Researcher: The target is ats1, an N-acetyltransferase from Legionella, possibly just one domain of it, and the binder is a nanobody.

Target sequence: MQKFVRAATVEDLDFIYSSLQEDLKEQGVLHRFSYSKEDFRKAIFCDNPLAFFLILIMNEQRAGFVNYTMDNRNFTVNFPSKNLYINDLYVKKSYRRMKGATLLMEKIKEIAIKNSCGRIEGFVLADNTVSLAFYQKYMRAKIISDGLHYMRLEVNPSSNAPT

Starting nanobody: QVQLVESGGGSVQAGGSLRLSCAASGVIDGIVLMGWFRQAPGKQREFVAAIRLLGGRTYYADSVKGRFTITRDNAKNTMYLQMDSLKPEDTAVYYCNALEKRIFRGYKAYWGQGTQVTVSS

The predicted pose of the binder on its target:
Amino acid sequence: MQKFVRAATVEDLDFIYSSLQEDLKEQGVLHRFSYSKEDFRKAIFCDNPLAFFLILIMNEQRAGFVNYTMDNRNFTVNFPSKNLYINDLYVKKSYRRMKGATLLMEKIKEIAIKNSCGRIEGFVLADNTVSLAFYQKYMRAKIISDGLHYMRLEVNPSSNAPT
Amino acid sequence: QVQLVESGGGSVQAGGSLRLSCAASGVIDGIVLMGWFRQAPGKQREFVAAIRLLGGRTYYADSVKGRFTITRDNAKNTMYLQMDSLKPEDTAVYYCNALEKRIFRGYKAYWGQGTQVTVSS
């Protein structure tokens, strides 16, 4: 019944650590995750985190997360601002179809605006038709088929308007 | 760091068959998905087929289901697209694609140079 999104704290460490490992295991690439829990804590809950995490709470339970980064690399005449990159968006299967992904993305959009990001970007696997429909229809993101599907949501109005 | 080399494109009459190959090399232990996209003249690039490296699950665009088969030879790090019952509408440049999972940075896509498939009436 109650649903909200908050920034992660160190108290979320066990949830994030185990959930990331499960997601990577399902993709067949857990072997590339070499952080111990203590190394992960130091990398994420510090002054210059490698990534930022938001926690989805549903019915007083941790139901999912999104992790993201921000990057200045795309400064050009045509795109003179930061990007917010979504690395993972995960909602536990039992909490899916309850608008958790919507809440996570609404918070991401708020953060992008606050930090003067001009774009929110990420990849969506070609076999993930649910996420593709969500991004296209609900979030009105462009799907750029320059690979697996690349999601791009323009963050209006300050950085993407020609005028 | 991942290189994709395509082969097997060409011209064929409608109803014919072609087999595309895509050999992957370099640091490939982070690749989670490989697939094929195609682009016809004047159209946007579109998804054709994909295969998960873990478990080998396959996925197809509706327009090619039952006619195209994607497979992978793990020992050779090579992906194949068997295209049967070809139609003029299948005429396009076909691109091999691989997706690497990047820890804390989502995914990185790798592309081949493309191979032309032409299907004549």
């Amino acid at each position: 019944m109650q649903k909200f999104v908050r920034a992660a704290t160190v108290e979320d460490l066990d949830f994030i650590y185990s959930s990331l490992q499960e997601d990577l295991k399902e993709q067949g690439v857990l072997h590339r995750f070499s952080y111990s829990k203590e190394d992960f804590r130091k990398a994420i809950f510090c002054d210059n985190p490698l990534a930022f995490f938001l926690i989805l709470i549903m019915n007083e339970q941790r139901a999912g997360f999104v992790n993201y980064t921000m990057d200045n690399r795309n400064f050009t005449v045509n795109f003179p601002s930061k990007n917010l990159y979504i690395n993972d968006l995960y909602v536990k299967k039992s909490y899916r179809r309850m608008k958790g992904a919507t809440l996570l993305m609404e918070k991401i959009k708020e953060i992008a605006i606050k930090n003067s990001c001009g774009r929110i970007e990420g990849f969506v696997l070609a076999d993930n038709t649910v996420s593709l429909a969500f991004y296209q229809k609900y979030m009105r993101a462009k799907i750029i088929s320059d690979g697996l599907h690349y999601m791009r949501l323009e963050v209006n109005p300050s950085s993407n308007a020609p005028t | 760091q991942v290189q994709l080399v395509e082969s097997g494109g060409g011209s064929v009459q409608a109803g014919g068959s072609l087999r595309l190959s895509c050999a992957a090399s370099g640091v490939i232990d982070g690749i989670v998905l490989m697939g094929w996209f195609r682009q016809a003249p004047g159209k946007q690039r579109e998804f054709v087929a994909a295969i998960r490296l873990l478990g080998g699950r396959t996925y197809y665009a509706d327009s090619v289901k039952g006619r195209f088969t994607i497979t992978r030879d793990n020992a050779k790090n090579t992906m194949y697209l068997q295209m049967d019952s070809l139609k003029p509408e299948d005429t396009a440049v076909y691109y091999c694609n691989a997706l690497e999972k990047r820890i804390f940075r989502g995914y990185k896509a790798y592309w081949g140079q493309g191979t032309q498939v032409t299907v004549s009436s």

Where is the site?

Modeller: It spans target helix and loop residues around L24 to I44, a strand carrying N87 and D88, and the stretches F123 to D127 and S145 to H149. Numbering is sequential along each chain, with no antibody scheme. Structures and effects alike are computed predictions, not measurements.

Researcher: Each trial changes the nanobody's baseline, its best design so far. What about R105→Y, where the CDR3 arginine lies near the target's similarly charged R73?

Modeller: The predicted effect is neutral, so the baseline stands. Tyrosine only grazes target L50 and N87, and removing the charge brings no evident benefit.

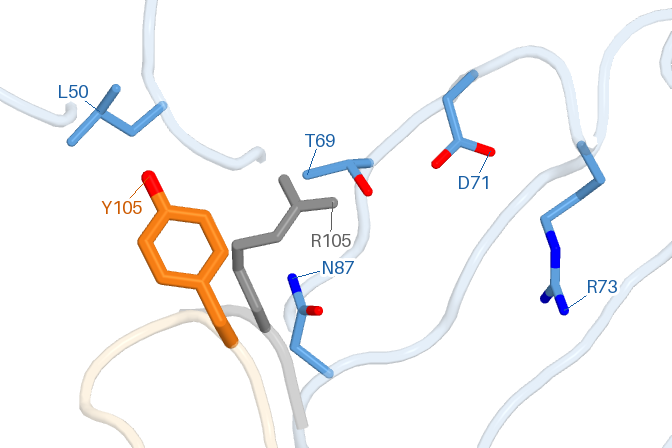
R105→Y near target L50, R73 and N87, with old side chains gray, new ones orange and target residues blue. Only one of the repeated predictions is pictured each time, with dashes for its possible hydrogen bonds; some don't hold up in repeat predictions, and the text doesn't count them.

Researcher: And A50→K, at a CDR2 position with no steady contact?

Modeller: The predicted effect is positive, and this becomes the baseline. Lysine just reaches target L125 and A126, while binder F47 loses A126. Extra reach may help, though such light contacts explain little.

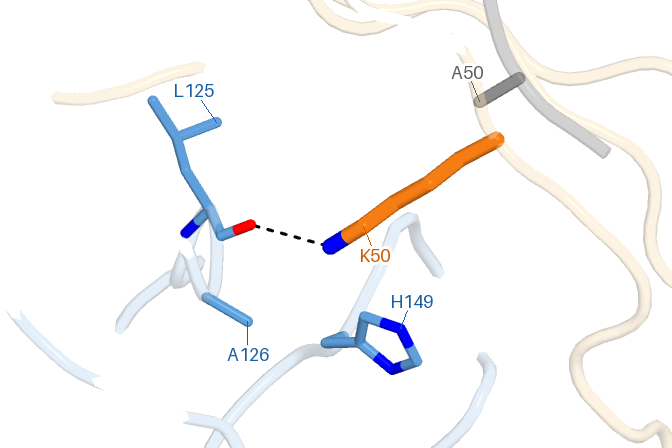
A50→K beside target L125, A126 and H149.

Researcher: What about I31→P + Y59→Q? The old residues brush target V29 and D127, respectively.

Modeller: The predicted effect is strongly negative, with no reliable pose. Proline might distort CDR1, but neither replacement can be singled out.

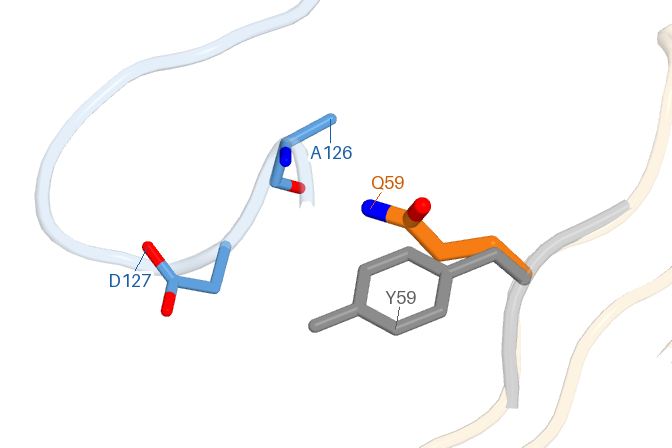
Y59→Q overlaid on the baseline pose near target A126 and D127.

Researcher: And Y59→K alone, at that light contact with D127?

Modeller: Negative, in the prediction, and the binder's placement becomes uncertain. A nearby target aspartate is apparently not enough to make lysine useful in this baseline.

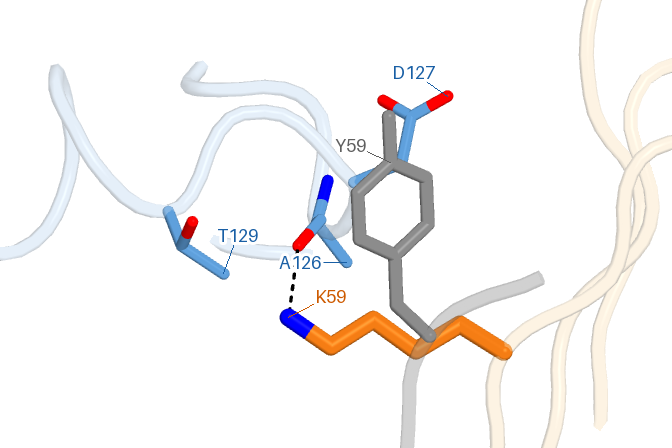
Y59→K near target A126, D127 and T129.

Researcher: In CDR3, Y107 hydrogen-bonds to target Q27 and rests against Q27, F123 and L125. What does Y107→K do?

Modeller: It has a large negative predicted effect, leaving no trustworthy complex. Lysine probably cannot replace a ring that covers hydrophobic surface while offering a hydroxyl.

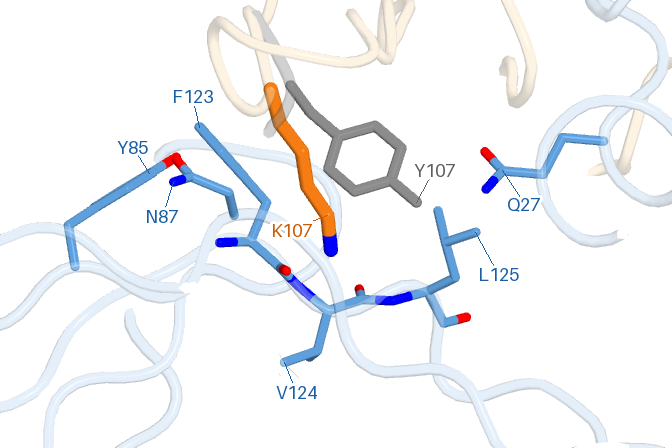
Y107→K overlaid on the baseline pose among target Q27, F123 and L125.

Researcher: How about A109→P, where alanine lies against target F123?

Modeller: The predicted effect is neutral, and it is not adopted. Proline keeps that contact, so it seems to fit. Binder K101 and G106 gain hydrogen bonds to target N87, without improving the outcome.

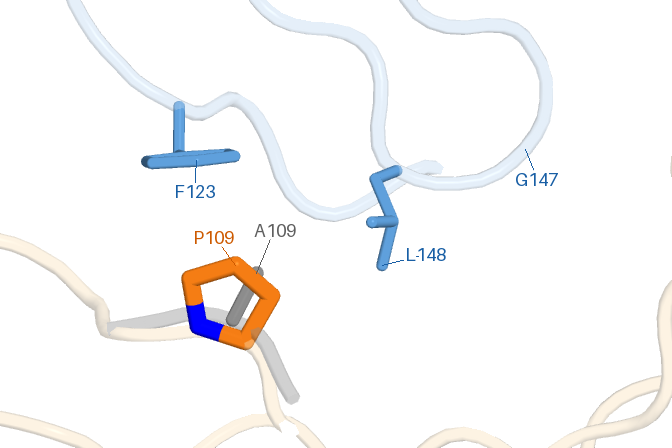
A109→P beside target F123 and L148.

Researcher: Take L33→I + F104→I. L33 touches target L148, and F104 nestles among target L20, F33, Y35 and F40.

Modeller: The predicted effect is sharply negative, and no pose is dependable. Isoleucine branches close to the backbone, which might suit that hydrophobic pocket poorly, but L33→I could also contribute.

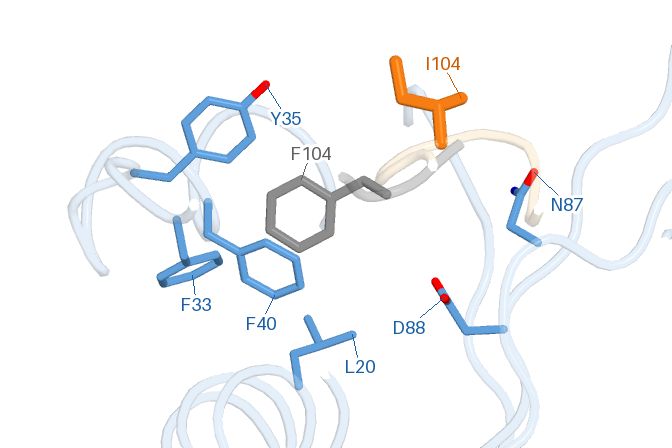
F104→I overlaid on the baseline pose among target L20, F33, Y35 and F40.

Researcher: What of L33→I + L54→V + R57→I + K108→Y? L33 meets target L148, L54 meets Q27 and G28, and the others lack steady partners.

Modeller: Together their predicted effect is negative. The pose shifts: I33 meets target L125, V54 keeps only Q27, I57 stays free and Y108 reaches Y150. Binder N97 and L99 also lose target L148, which may outweigh the new contacts.

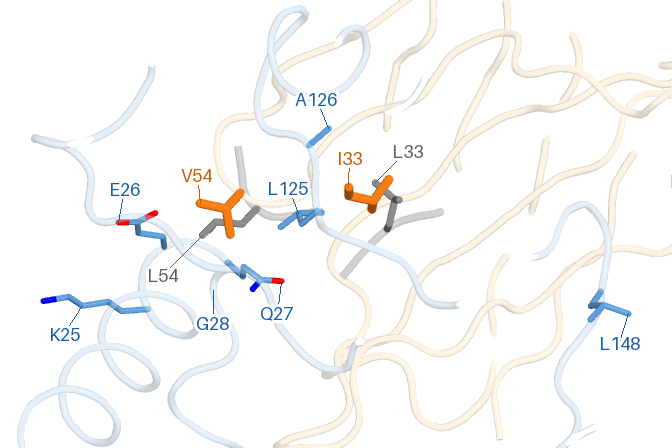
L54→V and L33→I with target Q27, G28, L125 and L148.

Researcher: Consider D29→W + N97→Y + G106→Y + Y107→L. D29 bonds to target H31 and forms a salt bridge with R32. N97 touches L148, G106 skims N87, and Y107 holds Q27, F123 and L125.

Modeller: A strongly negative effect is predicted, without a credible pose. Lost polar bonds or crowding by three new rings could each be responsible.

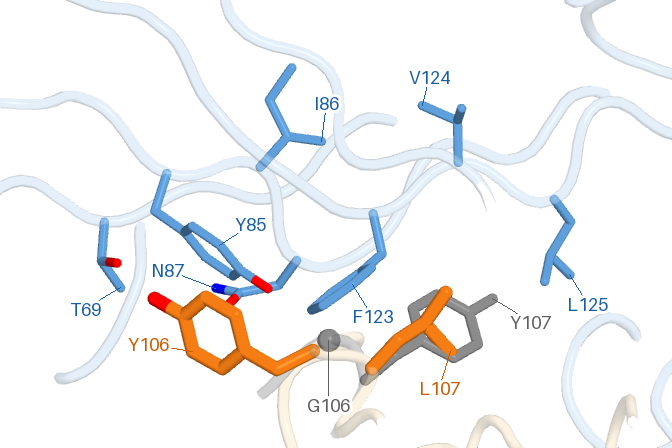
Y107→L and G106→Y overlaid on the baseline pose near target N87, F123 and L125.

Researcher: And L33→A + R57→K + N97→T + L99→V? All the old residues contact target L148 except R57, which has no regular partner.

Modeller: The predicted effect is neutral, so none is kept. A33 barely reaches the target and K57 stays free, but T97 and V99 retain L148, with V99 adding F123. Binder F47 and K50 also close onto L148, perhaps compensating for the smaller side chains.

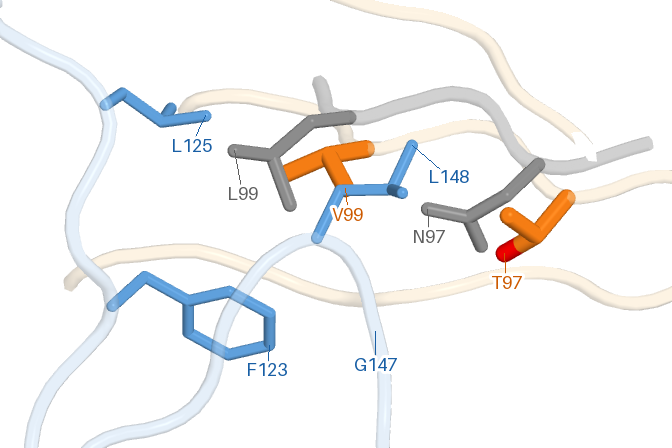
L99→V and N97→T near target F123 and L148.

Researcher: What about L54→P + F104→L? L54 rests on target Q27 and G28, and F104 on L20, F33, Y35 and F40.

Modeller: The pair has a positive predicted effect and enters the baseline. P54 keeps both contacts. L104 trades target L20 and F33 for F53, and its backbone hydrogen-bonds to N87, which binder K101 and G106 now also engage. Leucine may seat CDR3 better, or proline may steady CDR2; their shares are unknown.

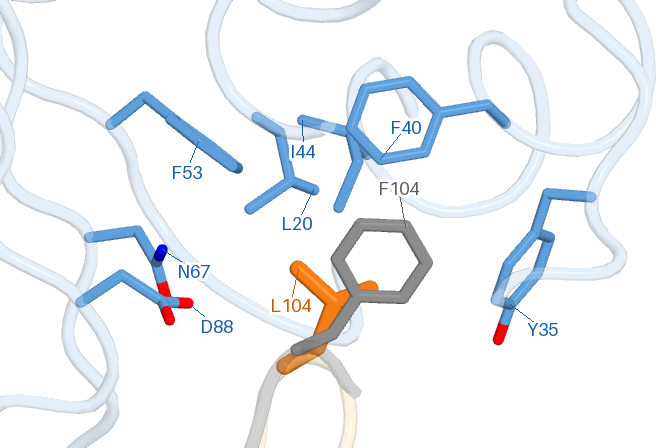
F104→L among target Y35, F40 and F53.

Researcher: Take V32→N + Y59→I + I103→Q + R105→T. V32 lies against target Q27 and V29, and I103 against L24, R32 and F33. R105 now bonds to the backbone of target L50, while Y59 has no steady contact.

Modeller: The predicted effect is heavily negative, with no convincing arrangement. Making two hydrophobic contacts polar is a plausible cause, though not an isolated one.

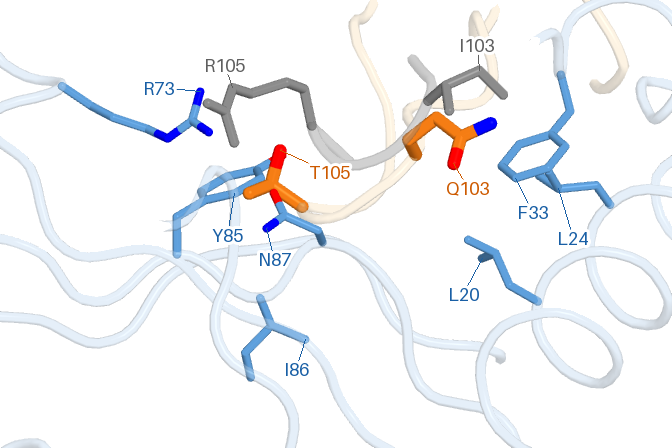
I103→Q and R105→T overlaid on the baseline pose near target L24, F33 and R73.

Researcher: And K101→Y + L104→Q? K101 touches target L24 and V29, bonds to N87 and pairs with D88. L104 sits among Y35, F40 and F53.

Modeller: No reliable pose emerges, and the predicted effect is strongly negative. The pair removes a salt bridge and places an amide in an aromatic pocket, and either could be costly.

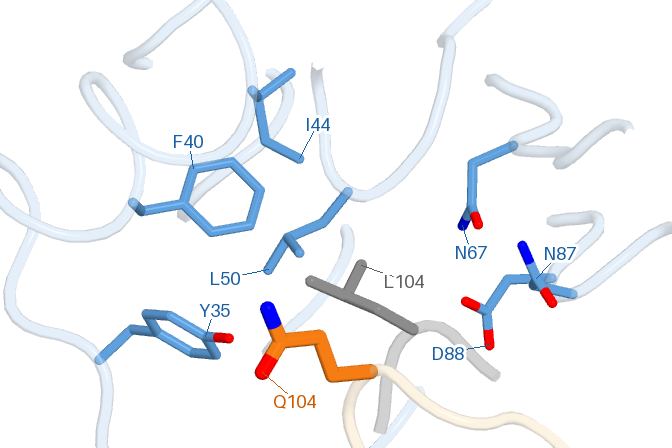
L104→Q overlaid on the baseline pose near target Y35, F40 and N87.

Researcher: What about Y59→K + N97→G + R102→I + A109→P? None of these positions currently has a steady contact.

Modeller: The predicted effect is positive, and all four are carried forward. P109 rests on target F123, K59 and G97 graze A126 and L148, and I102 stays free. Binder V32, F47 and R52 gain target L125, H149 and D127, respectively, suggesting a better overall fit. Alone, Y59→K was negative and A109→P neutral, so context appears to matter.

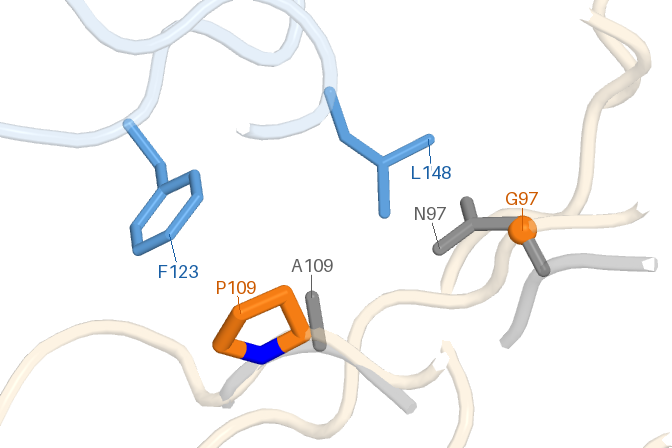
A109→P and N97→G beside target F123 and L148.

Researcher: L99 sits against target F123 and L148. How does L99→D fare?

Modeller: Its predicted effect is strongly negative, and the pose is no longer dependable. Burying a carboxylate against those hydrophobic residues probably costs too much.

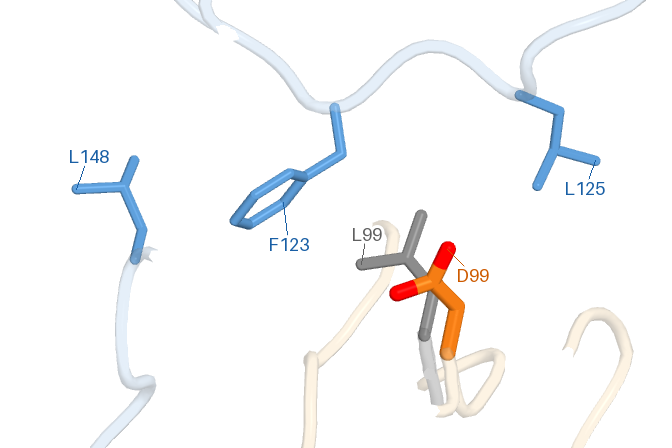
L99→D overlaid on the baseline pose near target F123, L125 and L148.

Researcher: And K50→A + R57→T + K59→Y + L104→F? The first three lightly touch the target loop around A126, and L104 occupies the aromatic pocket.

Modeller: The prediction is a negative effect. A50, T57 and Y59 have no steady contacts, and F104 exchanges target F53 for L20. Binder F47 loses target H149 and W111 loses D146, so weaker framework contact may be involved.

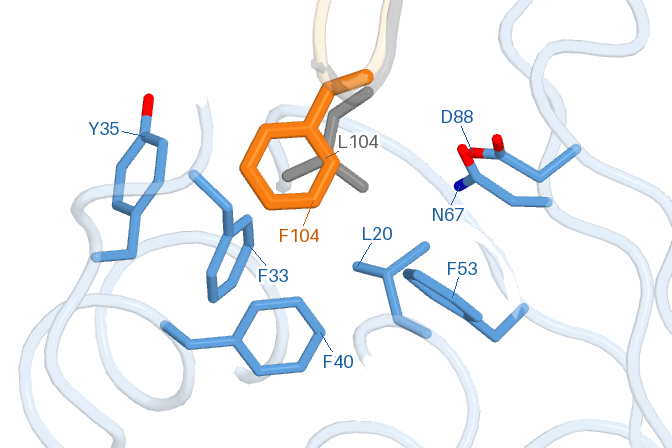
L104→F among target L20, Y35, F40 and F53.

Researcher: What about R52→I + L99→I? R52 lies against target D127, and L99 against F123 and L148.

Modeller: The predicted effect is negative. I52 still touches D127 but cannot complement its charge, and I99 loses F123. The framework contacts with target H149 and D146 also go. Either replacement could be responsible.

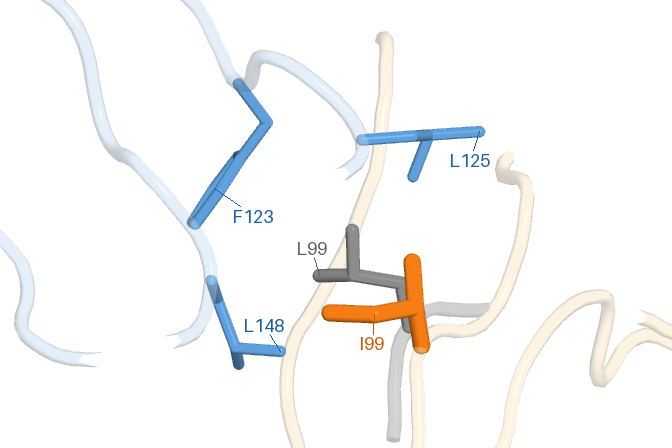
L99→I near target F123, L125 and L148.

Researcher: Which design comes out best overall?

Modeller: The one carrying A50→K + L54→P + Y59→K + N97→G + R102→I + F104→L + A109→P. It is predicted to be far better than the start, with a confidently modelled interface.

Final nanobody: QVQLVESGGGSVQAGGSLRLSCAASGVIDGIVLMGWFRQAPGKQREFVAKIRLPGGRTKYADSVKGRFTITRDNAKNTMYLQMDSLKPEDTAVYYCGALEKIILRGYKPYWGQGTQVTVSS

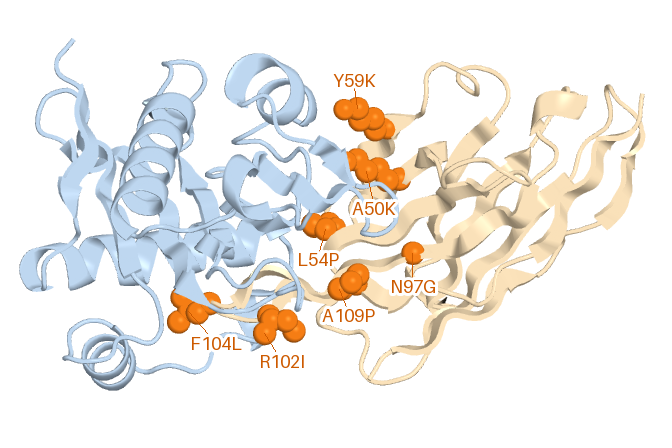
The final complex, with the target pale blue, the binder pale orange and side chains that differ from the start as orange spheres.

Researcher: So what does this target want from a binder?

Modeller: The predictions favor a CDR3 that combines hydrophobic packing with a few polar anchors. Single replacements give the clearest evidence: tyrosine over lysine at binder position 107, against target Q27, F123 and L125, and leucine over aspartate at 99, against F123 and L148.

Evidence from combined replacements supports leucine at 104 in the pocket of target Y35, F40 and F53, hydrophobic residues at 32 and 103, K101 paired with target D88, and D29 paired with target R32. Around that core, the preferred design has lysine at 50, R52 against target D127, prolines at 54 and 109, and framework F47 and W111 on the target's D146 to H149 stretch.

The predictions argue against putting charged or polar side chains into the hydrophobic contacts, giving up the salt bridges, or assuming that a peripheral replacement behaves the same in every baseline.